The starting design was an 89-residue minibinder that laid two helices, joined by a loop, across a DUF2188 domain-containing protein from Bacillaceae. It covered a helical stretch of the target and the neighbouring strands.

Target sequence: MANSKDNIPSDEQEQYFKDRAGTEEARFHVVPHDEEGWAVKKEGQNEPEFTAETRSDAVEKAKSMAEDAGTMAILHNEDGKIEDLVNYENK

Starting binder sequence: SNEQEKLERFLEQRLDEIEDNVENAVDGTEDKSLQLKKQIIDYVIEDAEHFEKGLKKFKSRLEKNVFKRLLKRTKKLLKEARDYKKKLQ

Backbone model:
């Protein structure tokens, strides 16, 4: 019981920084993307979940993903600043 | 080591993102409704608090001076965000 090291996740620290306080899932961000225009990314991850040429398409996708996951969508503008928050977390 | 360097780079990048969001919350939202300002500041505080907890939890995996530097940056950002939040009320 005290020697459960074989059951420890291989990258516990990375998973910790992807988790949000009180949730198991990262929140979704809409951010500018150098090559594709706009990206939807999970907070703490570099890989996009979705890319689009327009911000409106990325926002629509991020809201859908956040709603399905019961988390938040953080919507950035073209300067990278937070423009809006959409909160689907249950109270 | 290479793995230590990767972790430290990841943490610095994540803290840079947190810092940008805190600065945006305290200075980049003046045209937003009070309710939205409160939501944004609460979000950035929670994000920074989560990061601070992670630094302490994984302290032993970090070079001592990197840990101290990242923790100091994080605490400064938290103070800035919390001071701003008090002004919103």
């Amino acid at each position: 019981m005290a020697n459960s090291k074989d059951n420890i996740p291989s990258d516990e620290q990375e998973q910790y920084f992807k988790d949000r306080a009180g949730t198991e899932e990262a929140r979704f961000h809409v951010v500018p993307h150098d090559e594709e225009g706009w990206a939807v990314k999970k907070e703490g991850q570099n890989e996009p979940e979705f890319t689009a040429e327009t911000r409106s398409d990325a926002v629509e996708k991020a809201k859908s993903m956040a709603e399905d996951a019961g988390t938040m969508a953080i919507l950035h503008n073209e300067d990278g600043k937070i423009e809006d928050l959409v909160n689907y977390e249950n109270k | 080591s290479n793995e230590q360097e990767k972790l430290e780079r990841f943490l610095e990048q994540r803290l840079d993102e947190i810092e940008d969001n805190v600065e945006n919350a305290v200075d980049g939202t003046e045209d937003k409704s009070l309710q939205l300002k409160k939501q944004i500041i609460d979000y950035v505080i929670e994000d920074a608090e989560h990061f601070e907890k992670g630094l302490k939890k994984f302290k032993s995996r970090l070079e001592k001076n990197v840990f101290k530097r990242l923790l100091k940056r994080t605490k400064k950002l938290l103070k800035e965000a919390r001071d701003y939040k008090k002004k919103l009320q």

Every complex described here was modelled, and the binding outcomes are predictions from those models, not measurements.

On the binder's first helix, L7, F10 and L11 lay against the target's Q13 and F17, while N21 and N24 reached its K81 and I82. On the second helix, I40 and Y43 faced the target's strands, E46 and D47 paired with its R27 and R20, and H50, G54, K57 and F58 gathered around its Y16.

Round 1 tried R14M, and according to the prediction it bound the target worse than the starting design. In the first helix, R14 had formed a salt bridge with target E43 while sitting close to the like-charged target R20. Methionine avoided that repulsion and leaned on target F17, but this apparently did not make up for the lost polar contact.

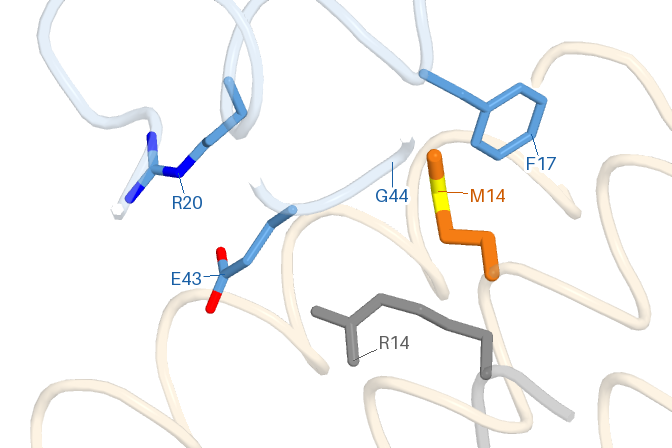
R14M, with the old side chain in gray, the new one in orange and target F17, R20, E43 and G44 in blue. The close-ups each come from a single predicted structure, whose polar contacts are dashed; the text follows the consensus of the predictions, so the two can differ.

Round 2 was Y43N, which was expected to weaken binding greatly. The binder's tyrosine had hydrogen-bonded to target H29 and E43 and rested against target I74 and I82. With asparagine, the binder could not be placed reliably, so there were no new contacts to inspect. Presumably the short amide could replace neither the ring's reach nor its nonpolar surface.

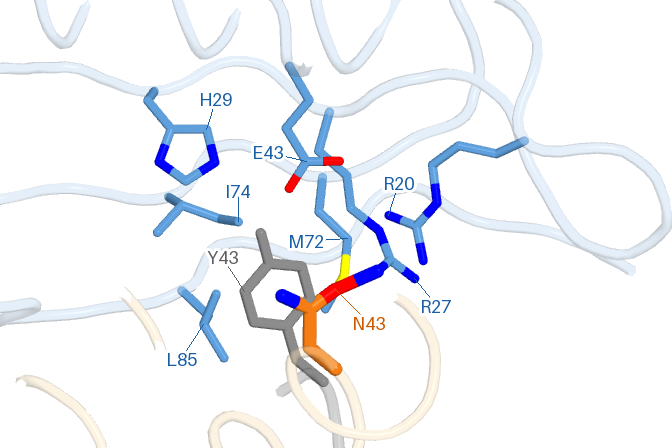
Y43N among target R20, R27, H29, E43, M72, I74 and L85.

After E46W in round 3, the modelled binder held the target more loosely than the starting design did. E46, in the second helix, had formed a salt bridge with target R27. Tryptophan lay against that arginine without balancing its charge, and binder H50 lost its packing against target Y16 and D19. Bulk seemed a poor trade for charge here.

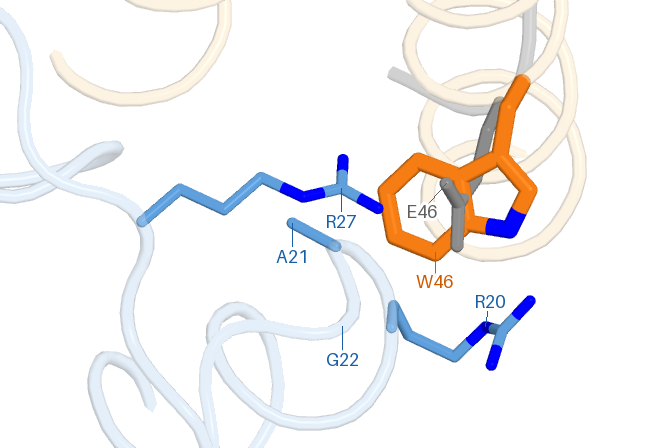
E46W beside target R20, A21, G22 and R27.

Round 4 combined Y43S/D47I, and the prediction had this variant binding far worse than the starting design. It removed both the tyrosine ring facing the strands and the aspartate that paired with target R20, and no dependable bound arrangement emerged. Given round 2, losing the tyrosine might have been enough, so the effect of D47I remained unknown.

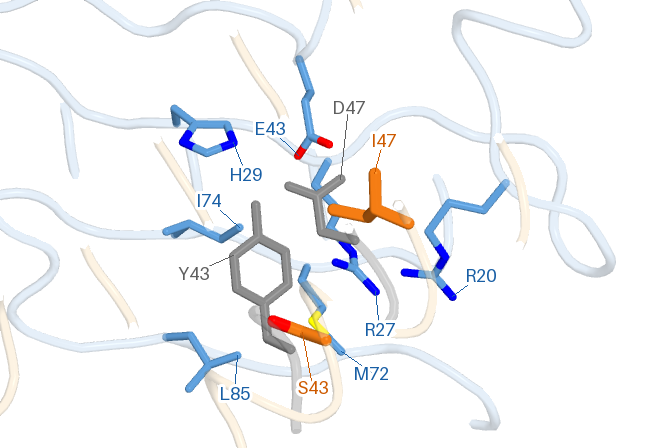
Y43S/D47I with target R20, R27, H29, E43, M72, I74 and L85.

Round 5 tried V44G, and the computed effect was weaker binding. Neither valine nor glycine kept a steady contact with the target from this spot in the second helix. Elsewhere, binder R14 lost its salt bridge to target E43 and binder H50 stopped resting on target R20, although binder F10 and D47 gained contacts. Glycine tends to destabilize helices, so I suspect an indirect effect through the binder's own fold.

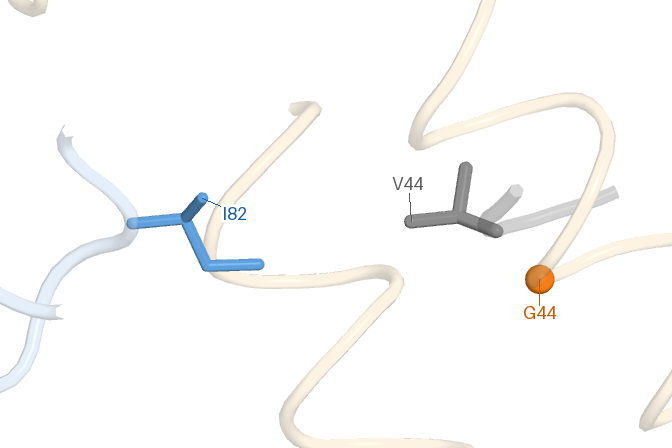
V44G shown with target I82.

With N24E in round 6, the predicted grip was looser than the starting design's. N24, late in the first helix, had rested against target K81 and hydrogen-bonded to the backbone of target I82. Glutamate stayed against the lysine but lost the hydrogen bond, and binder Y43 came off target I82. A likely reason is that an amide can donate a hydrogen bond to a backbone carbonyl, whereas a carboxylate cannot.

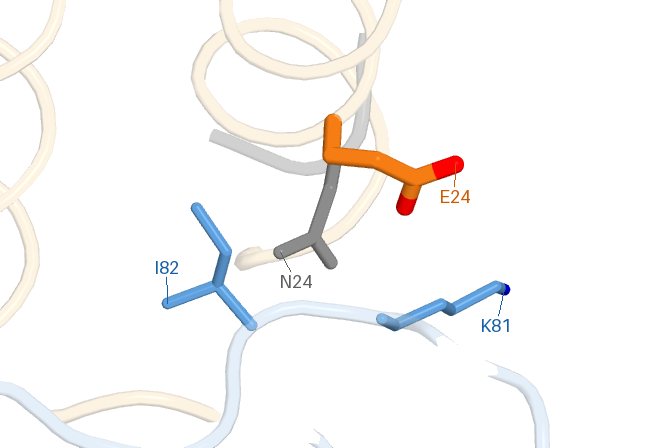
N24E next to target K81 and I82.

Round 7 was Y43K, which by the prediction bound far worse than the starting design. The tyrosine's contacts with the target's strands gave way to a complex too uncertain to interpret. Lysine is long, so reach alone was apparently insufficient. It lacks a flat aromatic face, and its positive charge may have been unwelcome near target R27.

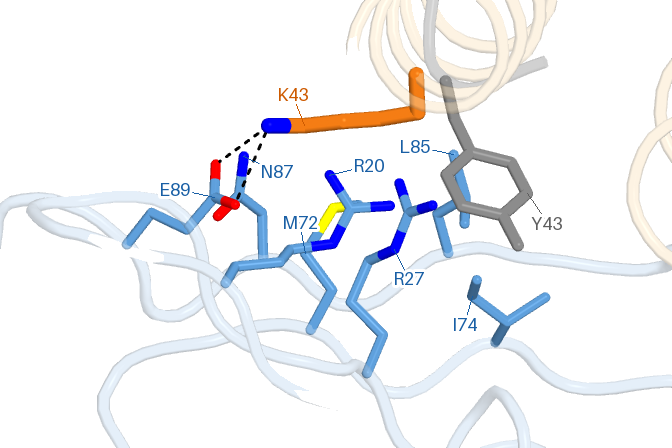
Y43K among target R20, R27, M72, I74, L85, N87 and E89.

Round 8 introduced I40T, which was predicted to weaken binding sharply. From the second helix, I40 had covered target I82 and L85, whereas threonine reached only I82. Target R27 also switched its salt bridge from binder E46 to D47 and came close to the like-charged binder R14. A smaller side chain carrying a hydroxyl was probably a poor match for this greasy patch.

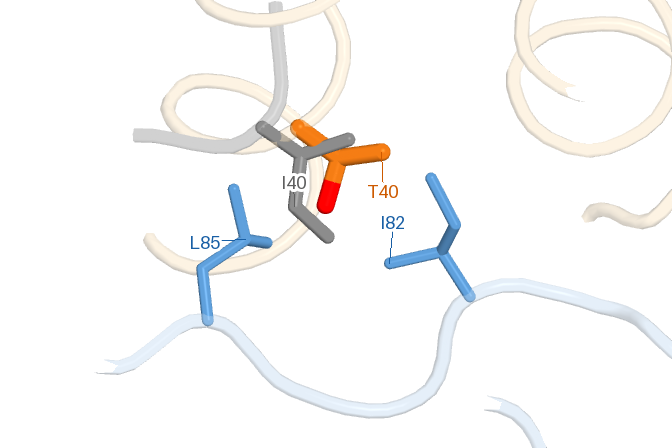
I40T facing target I82 and L85.

After F58K in round 9, the modelled binder held on more tightly than the starting design, making this the best design so far. F58, in the second helix, had lain against target E12, Q13 and Y16, while lysine only grazed E12. The binder shifted, gaining hydrogen bonds from its E17 and N24 to the backbones of target G44 and G80, and losing the one from its Y43 to target E43. Removing the ring may have let it settle differently, with a positive charge suiting the acidic neighbour, but the lysine's own contact explained little.

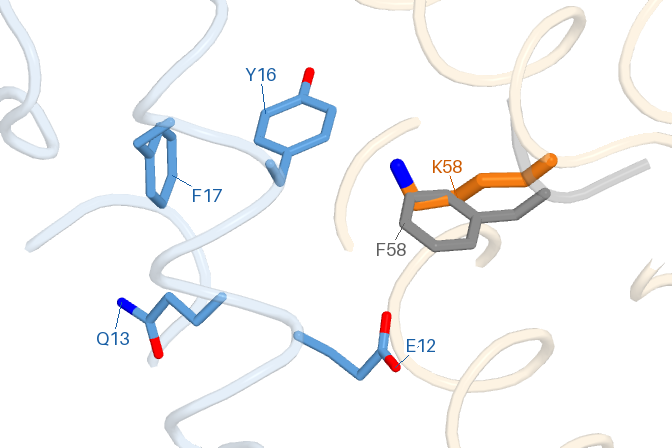
F58K with target E12, Q13, Y16 and F17.

Round 10 added R14E/G54F to the F58K design, and according to the prediction the variant bound about as well as its parent. Glutamate gave up the salt bridge to target E43 but made one with target R20, which the arginine would have repelled. Phenylalanine reached target Y16, where glycine had no longer made steady contact. The binder shifted again: its D47 gained a salt bridge to target R27, while its first helix lost hydrogen bonds to target N46, G44 and G80. Gains and losses may have cancelled, and the pair was not kept.

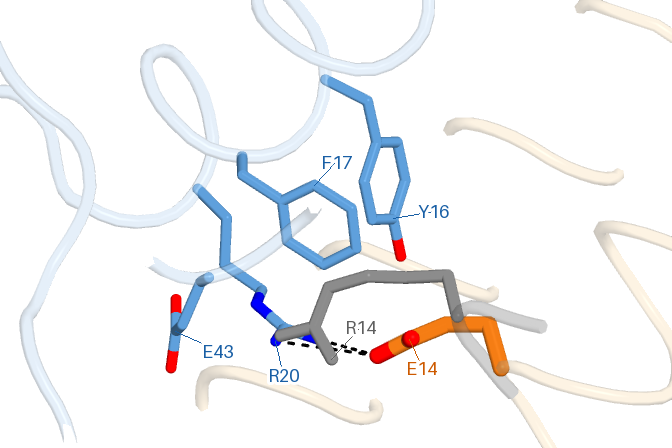
R14E beside target Y16, F17, R20 and E43.

Round 11 tried R14E/N24Q on the F58K design, and the expected result was stronger binding. Binder E14 again paired with target R20 and lay against target Y16 and F17. Glutamine gave up the asparagine's contacts with target G80, but still rested on target K81 and hydrogen-bonded to the backbone of target I82. Binder D47 also gained packing against target R20 and a salt bridge to target R27. Better charge matching and a longer amide could both have helped, though neither mutation was tested alone. R14E/N24Q/F58K became the best design so far.

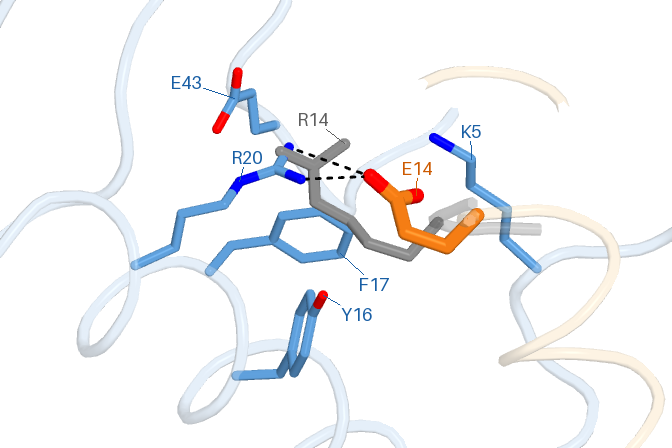
R14E with target K5, Y16, F17, R20 and E43.

After E14N/H50Y in round 12, the binder was predicted to hold on about as tightly as the best design so far. Asparagine exchanged the salt bridge for hydrogen bonds to target Y16 and R20, while tyrosine covered target Y16, D19 and R20 much as histidine had, minus its hydrogen bond to the R20 backbone. A neutral polar residue might therefore serve at binder position 14, unless the mutations simply offset each other. Neither was carried forward.

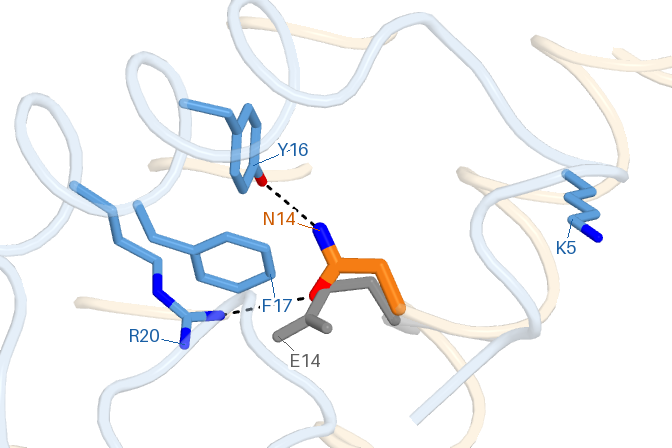
E14N with target K5, Y16, F17 and R20.

Round 13 was Q39M, and in the prediction it bound much like the best design so far. Glutamine, in the second helix, had only brushed target L85, and methionine settled properly against it. That was a sensible nonpolar pairing, but it apparently added too little to matter, and Q39 stayed.

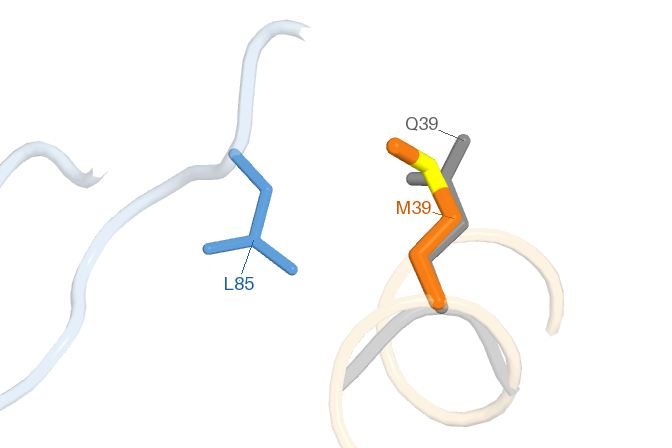
Q39M next to target L85.

Round 14 tried E17D, which was expected to leave binding essentially unchanged. By then this first-helix glutamate had no lasting contact with the target, and the shorter aspartate had none either. Binder Q24 picked up packing against target I82 without evident benefit, so E17 was retained.

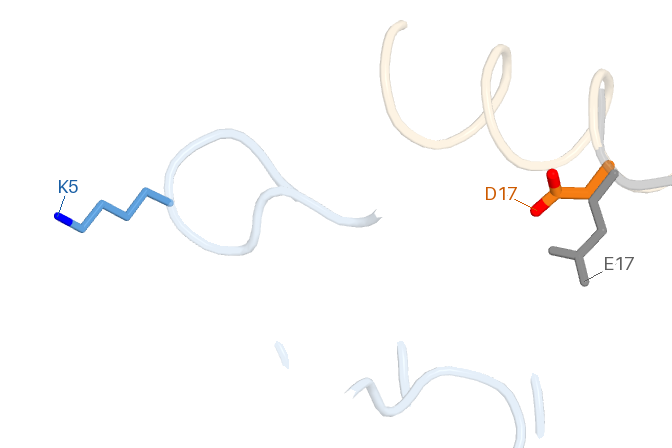
E17D shown with target K5.

With R9K in round 15, the computed hold was about as tight as that of the best design so far. Both side chains, early in the first helix, were positive and merely skimmed target N7. Binder E17 gained contacts with target M1, but a chain end is often mobile and may offer little anchorage. The mutation was not kept.

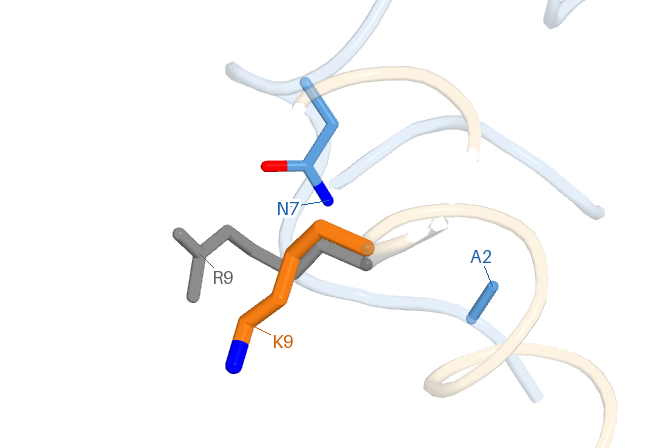
R9K with target A2 and N7.

Round 16 introduced H50N, and according to the prediction it bound better than the best design so far. Histidine had spread across target Y16, D19 and R20, whereas asparagine touched only R20 and preserved the hydrogen bond to its backbone. Binder L11, I18 and Q39 gained packing against target Y16, R20 and L85 respectively, and binder D47 no longer sat close to the like-charged target E43. In exchange, binder K6 and I40 came off target N7 and L85. The smaller side chain may have let the helices seat more snugly, and it was kept.

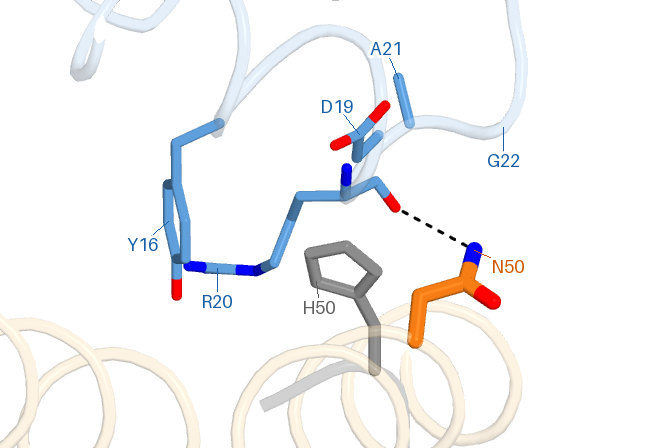
H50N among target Y16, D19, R20, A21 and G22.

The best design overall carried R14E/N24Q/H50N/F58K. It was predicted to bind far better than the starting design, and its interface was modelled with confidence.

Final binder sequence: SNEQEKLERFLEQELDEIEDNVEQAVDGTEDKSLQLKKQIIDYVIEDAENFEKGLKKKKSRLEKNVFKRLLKRTKKLLKEARDYKKKLQ

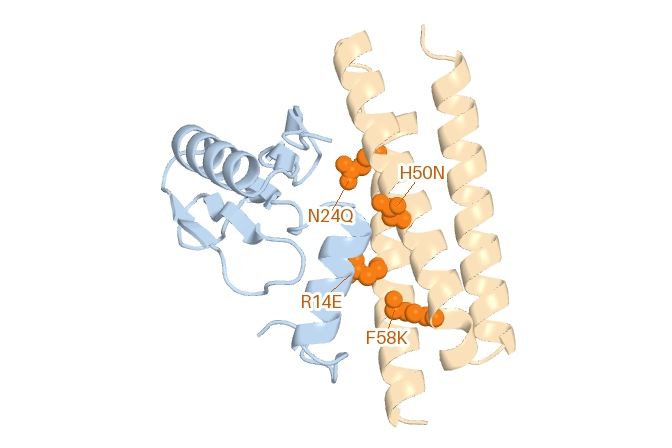
The whole final complex, with the target in pale blue, the binder in pale orange and the side chains that differ from the start as orange spheres.

For this target, the predictions favored a binder that covered the nonpolar face of the strands. That meant tyrosine at binder position 43, which ended up against target R27, M72, I74, I82 and L85, and a hydrophobic side chain such as isoleucine at 40. They also favored an amide at binder position 24 to hydrogen-bond to the target's I82 backbone. At the other end of the site, binder L7, F10 and L11 covered target I8, Y16 and F17, though these positions were never varied.

Around the target's R20 and R27, the favored design offered acidic and compact polar partners: glutamate at binder position 14 (where asparagine might also serve), aspartate at 47 and asparagine at 50. Lysine was preferred to phenylalanine at binder position 58, even though it touched the target less. The binder changes to avoid, by these predictions, were above all small polar residues or lysine at 43 and threonine at 40, followed by methionine at 14, glutamate at 24, tryptophan at 46 and glycine within the helix at 44.